User: The target is glutaredoxin from Xanthomonadales: MDVVDEIKAIVAAHPIVLFMKGTPEFPTCGFSDRAVKALEAAGAVFHPVNVLADPRIRAGLPHYSNWPTFPQLFLLGEFIGGCDIVEDLHAAGELKRMAAEVAGADS

The starting nanobody, numbered sequentially along its chain, is: QVQLVESGGGLVQAEGSLRLSCLVSGDISFYISLGWYRQAPGKQREFVARILGESITNYADSVRGRFTISKDNSKKTLYLQMGSLQPEDTAVYYCRLTSLNSYWGQGTQVTVSS

Folding the sequences together gives this model.
Amino acid sequence: MDVVDEIKAIVAAHPIVLFMKGTPEFPTCGFSDRAVKALEAAGAVFHPVNVLADPRIRAGLPHYSNWPTFPQLFLLGEFIGGCDIVEDLHAAGELKRMAAEVAGADS
Amino acid sequence: QVQLVESGGGLVQAEGSLRLSCLVSGDISFYISLGWYRQAPGKQREFVARILGESITNYADSVRGRFTISKDNSKKTLYLQMGSLQPEDTAVYYCRLTSLNSYWGQGTQVTVSS
């Protein structure tokens, strides 16, 4: 199965997806850790994907999203940004607002 | 129903500039994302630039420093100011608005000649 199709399926199945290095409990990258902390502080319910456990996704996602680094946050199937953007959205109160807005789509 | 109409595309020489507009039929305040994507022949549609919420901007590396995204809520218009254009920027450019629903424009052609 094409990795692009797998990525599309993952981001379609969950309103909020964070592709990260490690897991929320054990992040292996400081940028991934910061993104998780911002999402948790915003009260977001998100689906984490550990790209270190799936080399095909790790290699393919930057081409799919046109973004070279991790973490990568997706909302409603759209790539939103990496760690710096997630933190900026959190500091502006926008991450909390967006997480609340999409919570009704969570199933 | 929200409708999006892109304009401002055309033919331009390398190192030139264009400003794209995306006129929206409704209010554009407080979307999750307002953005521009592009698709060159034979390639996947790719992210170019977006406004998240009301003020947070994000750019693809290939356009950072050359393109500027902005919006005018009173005119219901999203803009992309494109500078230092190169032949590699040749594509159909699409605007996109995202909330619980996602809306796309029909696209406007940008062609950069050498």

Reply: All structures and binding changes here come from computation, not from observation.

User: Would F30Y strengthen the binder's grip on the target?

Reply: No, the predicted grip is far weaker. Phe30, in CDR1, rests against the target's Arg97, whereas tyrosine only grazes the target's Glu101. The added hydroxyl may make the ring harder to seat.

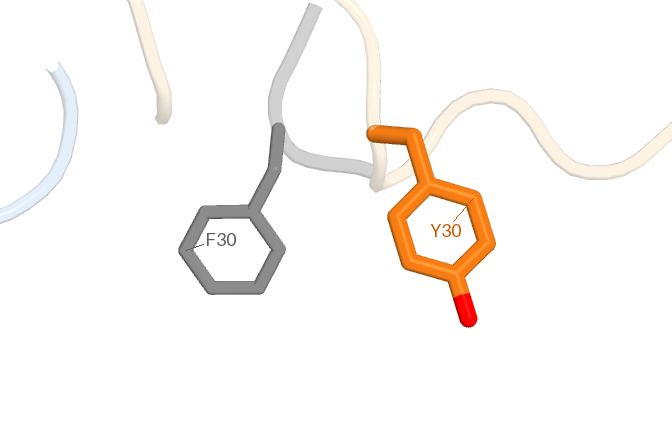
F30Y with the old binder overlaid on the new pose, old side chain gray and new orange; target residues, blue in these close-ups, are too distant to appear. Throughout, dashed lines are the polar contacts of just the one model drawn; only those that persist from model to model count as bonds in the text.

User: Would N58D make the binder better?

Reply: Probably, yes, and this mutant becomes the baseline. Asn58, in CDR2, brushes the target's Ile80 and Ile85, while aspartate makes no lasting contact, so the contacts don't explain the gain.

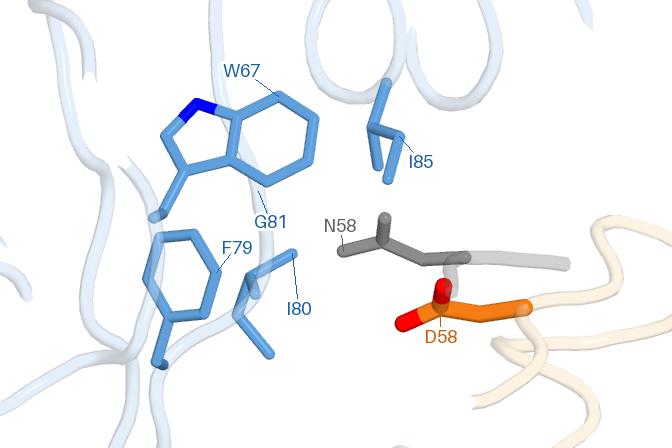
N58D with the target's Trp67, Phe79, Ile80, Gly81 and Ile85.

User: What is the expected affinity change for I32L with T98D and S102P?

Reply: A large decrease. The binder's residue 32 leaves the target's Leu75, Leu76 and Met98 for Glu78. In CDR3, residue 98 loses its light touch on Glu78, and 102 stays clear of the target. The binder also loses Arg50's salt bridge to Glu78 and Tyr31's backbone hydrogen bond to Arg97. Aspartate may repel Glu78, but its effect isn't isolated.

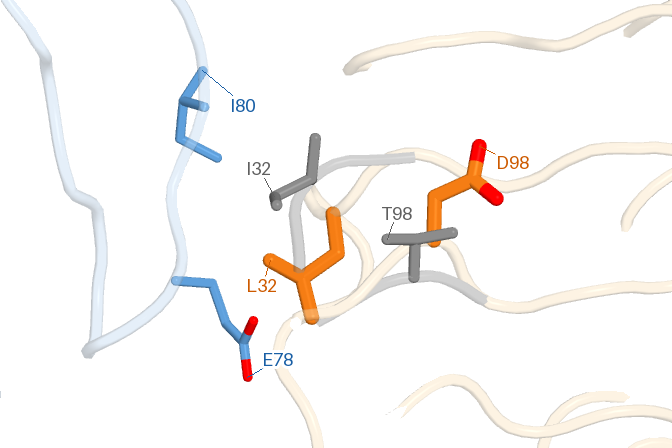
I32L and T98D with the target's Glu78 and Ile80, the old binder overlaid on the new pose.

User: True or false: S33G with G53D would outbind the baseline.

Reply: False, it is predicted to fall far short, with no reliable placement on the target. Ser33, in CDR1, has no stable contact to lose. Gly53, in CDR2, lies just against the target's helix at Glu94, Arg97 and Met98, where a side chain might not fit.

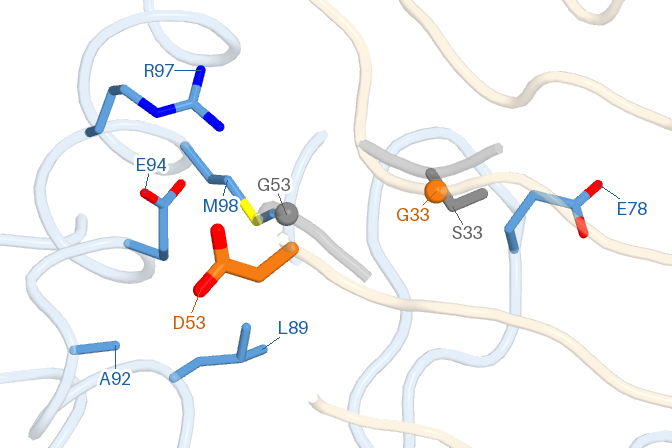
S33G and G53D with the target's Glu78, Leu89, Ala92, Glu94, Arg97 and Met98.

User: Would F30W with G53K tighten the grip?

Reply: No, modelled binding drops sharply and the binder's position becomes uncertain. In the baseline, its Phe30 leans on the target's Glu101 and its Gly53 skims the same helix. Both substitutions add bulk, so either could crowd it.

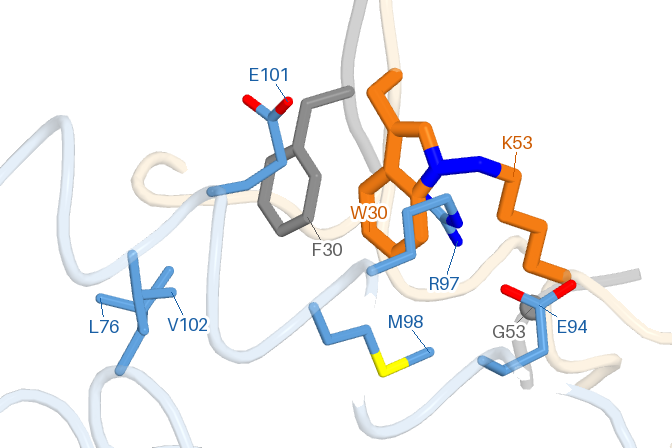
F30W and G53K overlaid on the earlier pose, with the target's Leu76, Glu94, Arg97, Met98, Glu101 and Val102.

User: Would I56V with T98A improve the binder?

Reply: Probably, yes, and both enter the baseline. Val56, in CDR2, keeps isoleucine's contacts with the target's Asp88 and Leu89. The binder's Ala98 nestles against Glu78, which threonine only brushes. Its Ile32 gains Glu78 but loses Met98, and the Arg50 salt bridge and Tyr31 backbone hydrogen bond disappear. Smaller side chains may allow a closer fit, though neither can be credited alone.

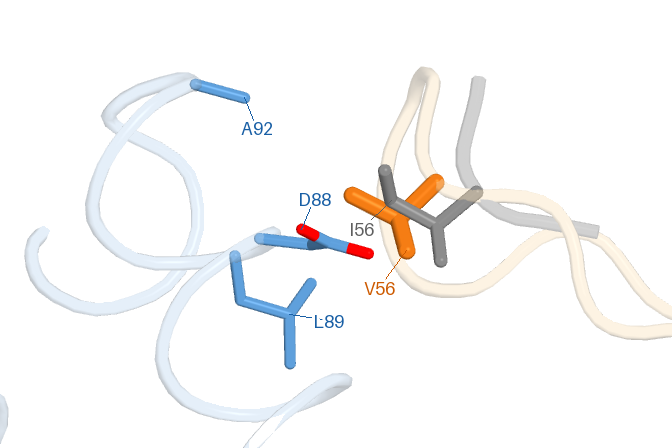
I56V with the target's Asp88, Leu89 and Ala92.

User: What affinity change is expected for F30Y on this baseline?

Reply: A decrease. Phe30 now lies against the target's Met98, Glu101 and Val102, whereas tyrosine moves to Arg97. The binder's Leu100 picks up the target's Ala105, but its Ile32 and Ala98 come away from Glu78. A hydroxyl again seems unwelcome, perhaps because the surroundings are partly nonpolar.

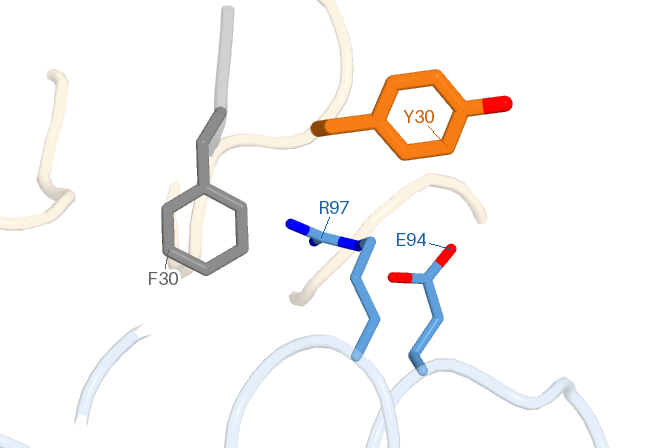
F30Y with the target's Glu94 and Arg97, the old binder overlaid on the new pose.

User: True or false: R50Y would outperform the baseline.

Reply: False, predicted binding is much poorer, and no dependable pose emerges. Arg50, in CDR2, hydrogen-bonds to the backbone of the target's Phe79 and Ile80, in a strand. A rigid tyrosine presumably cannot replace arginine's reach and multiple hydrogen-bond donors.

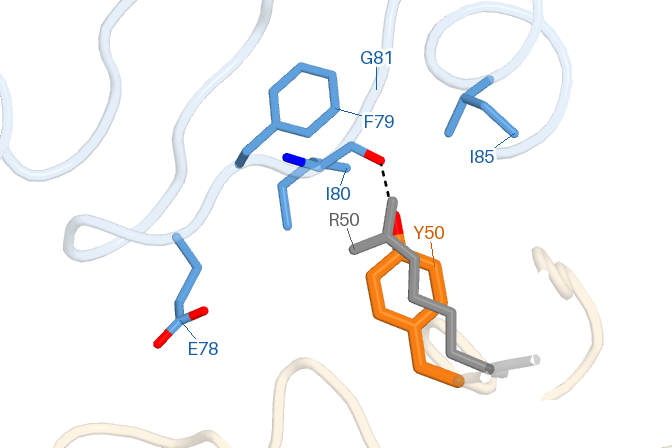
R50Y with the target's Glu78, Phe79, Ile80, Gly81 and Ile85.

User: Would F30K, R50L and G53R together strengthen binding?

Reply: No, it is predicted to weaken greatly, leaving the pose unresolved. Leucine cannot make Arg50's hydrogen bonds to the target's strand, and the binder's 30 and 53 both put long, charged side chains beside the target's helix. Any of these could contribute.

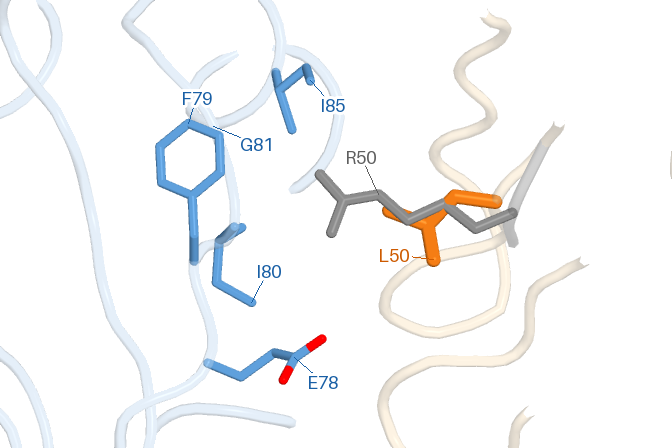
R50L overlaid on the earlier pose, with the target's Glu78, Phe79, Ile80, Gly81 and Ile85.

User: Would Y31H, V56L and D58N make a better binder?

Reply: Probably not; it looks worse. The binder's residue 31 still grazes the target's Arg97, and 56 still meets Asp88 and Leu89. Asp58, by now settled against the target's Ile85, gives way to a lighter touch. The binder's Arg50 regains its Glu78 salt bridge and its Leu100 reaches Ala105, so contacts explain little, although the loss fits the earlier preference for aspartate at 58.

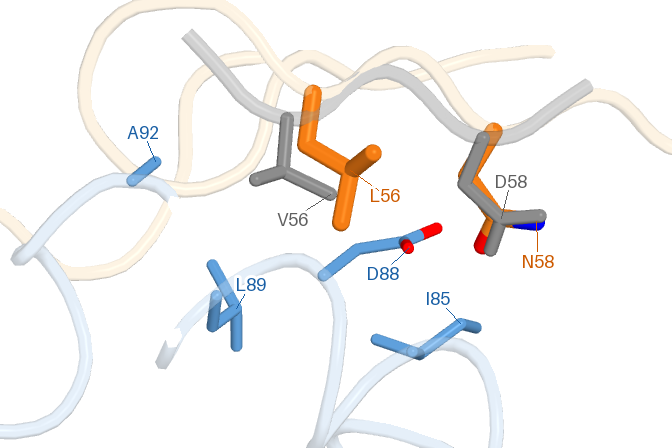
V56L and D58N with the target's Ile85, Asp88, Leu89 and Ala92.

User: How is affinity expected to change with R50K, G53R and R96M?

Reply: It falls steeply, with no trustworthy pose. Methionine cannot keep the salt bridge from Arg96, in CDR3, to the target's Glu78. Lysine retains Arg50's charge but may miss its hydrogen bonds to the strand, and the binder's Gly53 gains bulk, so the cause is ambiguous.

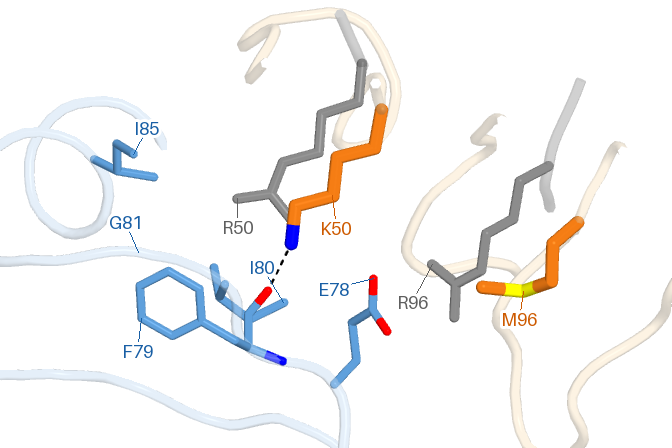
R50K and R96M with the target's Glu78, Phe79, Ile80, Gly81 and Ile85.

User: True or false: Y31E, I32M and G53K together would beat the baseline.

Reply: False, the mutant is predicted to be far worse and cannot be placed reliably. In the baseline, the binder's Tyr31 grazes the target's Arg97, and its Ile32 fits against Leu75, Leu76 and Glu78. Replacing Gly53 is a suspect shared with earlier losses, but never the only substitution.

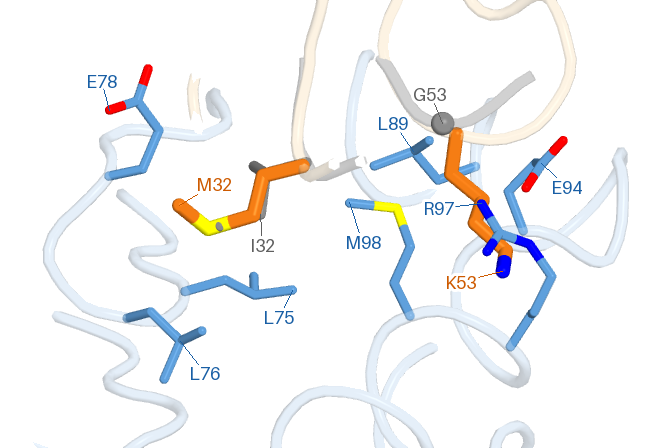
I32M and G53K overlaid on the earlier pose, with the target's Leu75, Leu76, Glu78, Leu89, Glu94, Arg97 and Met98.

User: Would S33T firm up the grip?

Reply: No, predicted binding stays roughly where it is, so serine remains. Threonine turns a faint contact with the target's Glu78 into a hydrogen bond, and the binder's Ile32 regains the target's Met98. The new bond may merely replace one to water.

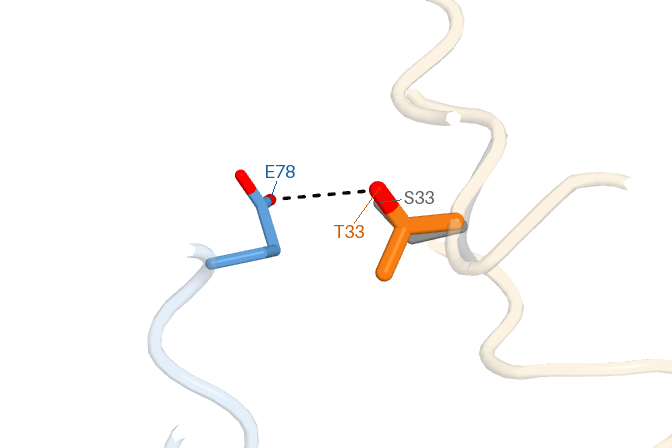
S33T with the target's Glu78.

User: Would F30L, Y31T and S102E improve the binder?

Reply: Probably, yes, and they join the baseline. The binder's residue 30 moves from the target's Met98, Glu101 and Val102 to Leu76, a natural partner for leucine. Thr31 gives up tyrosine's slight contact with Arg97, and residue 102 still has no steady partner. The binder's Ser33 now hydrogen-bonds to Glu78, its Leu52 reaches Ile85, and its Ser55 makes a backbone hydrogen bond with Glu94. This suggests a better overall seating, attributable only to the group.

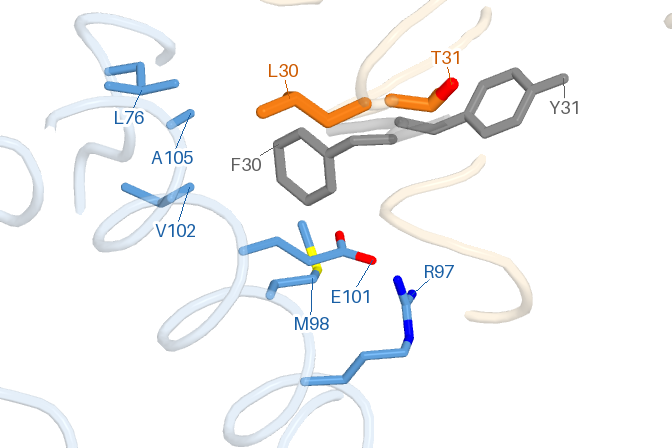
F30L and Y31T with the target's Leu76, Arg97, Met98, Glu101, Val102 and Ala105.

User: What is the expected affinity change for L30R with G53D?

Reply: A large decrease. The binder's Arg30 abandons the target's Leu76 and only skims Glu101, Gly104 and Ala105. Its Asp53 presses on Glu94 and Met98 and forms a salt bridge with Arg97, but sits close to Glu94's negative charge. The binder's Leu52 also loses Ile85. Repulsion and lost nonpolar contact plausibly outweigh the bridge.

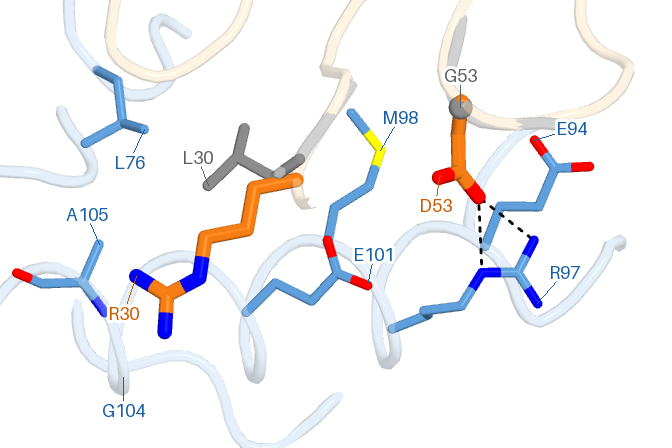
L30R and G53D with the target's Leu76, Glu94, Arg97, Met98, Glu101, Gly104 and Ala105.

User: True or false: V56Y with R96Y would bind better than the baseline.

Reply: False, it is predicted to underperform. The binder's Tyr56 keeps the target's Asp88 and Leu89, adds Ile85 and hydrogen-bonds to Asp88. Its Tyr96 trades the Glu78 salt bridge for a hydrogen bond and packing, and its Ser33 also settles against Glu78. However, the binder's Asp58 loses Ile85, and its Leu52 shifts from Ile85 to Leu89. Displaced neighbors or the lost charge pairing could be responsible.

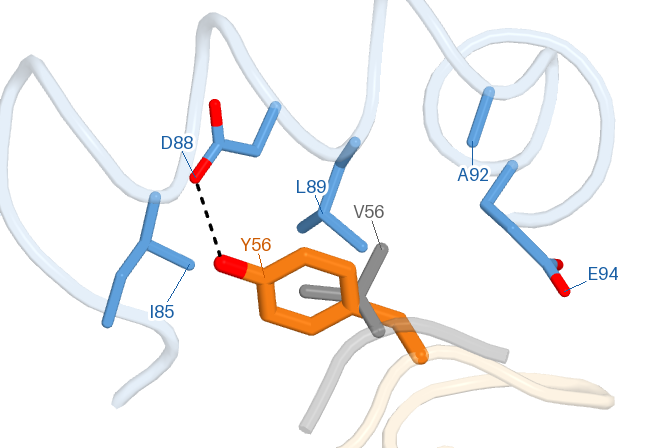
V56Y with the target's Ile85, Asp88, Leu89, Ala92 and Glu94.

User: Which design is best overall?

Reply: The one carrying F30L, Y31T, I56V, N58D, T98A and S102E, which has a confidently modelled interface and is predicted to bind far better than the start: QVQLVESGGGLVQAEGSLRLSCLVSGDISLTISLGWYRQAPGKQREFVARILGESVTDYADSVRGRFTISKDNSKKTLYLQMGSLQPEDTAVYYCRLASLNEYWGQGTQVTVSS

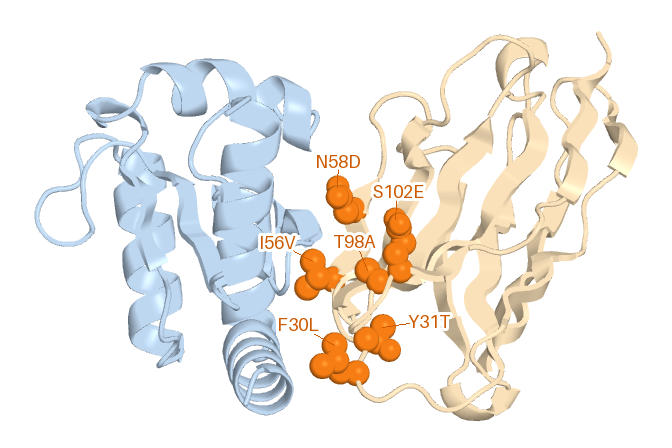
The final complex, target pale blue and binder pale orange, with side chains that differ from the start as orange spheres.

User: What does this target want from a binder?

Reply: The predictions favor positive charge and hydrogen-bond donors along the target's strand. The binder's Arg50 and Arg96 pair with Glu78, and Arg50 also holds the backbone of Phe79 and Ile80. Beside them, serine or threonine suits binder position 33, and a small alanine fits at 98.

Elsewhere they mostly favor modest aliphatic side chains: the binder's Leu30 and Ile32 on the target's Leu76, Leu52 on Ile80 and Ile85, and Val56 on Asp88 and Leu89. Aspartate is preferred to asparagine at binder position 58, for unclear reasons, and the binder's Glu54 and Ser55 hydrogen-bond to the target's Glu94.

The clearest things to avoid in the binder are tyrosine at 30 and at 50. Charged replacements for Gly53, larger residues at 56 and loss of Arg96 also look unfavorable, though that evidence comes only from combined substitutions.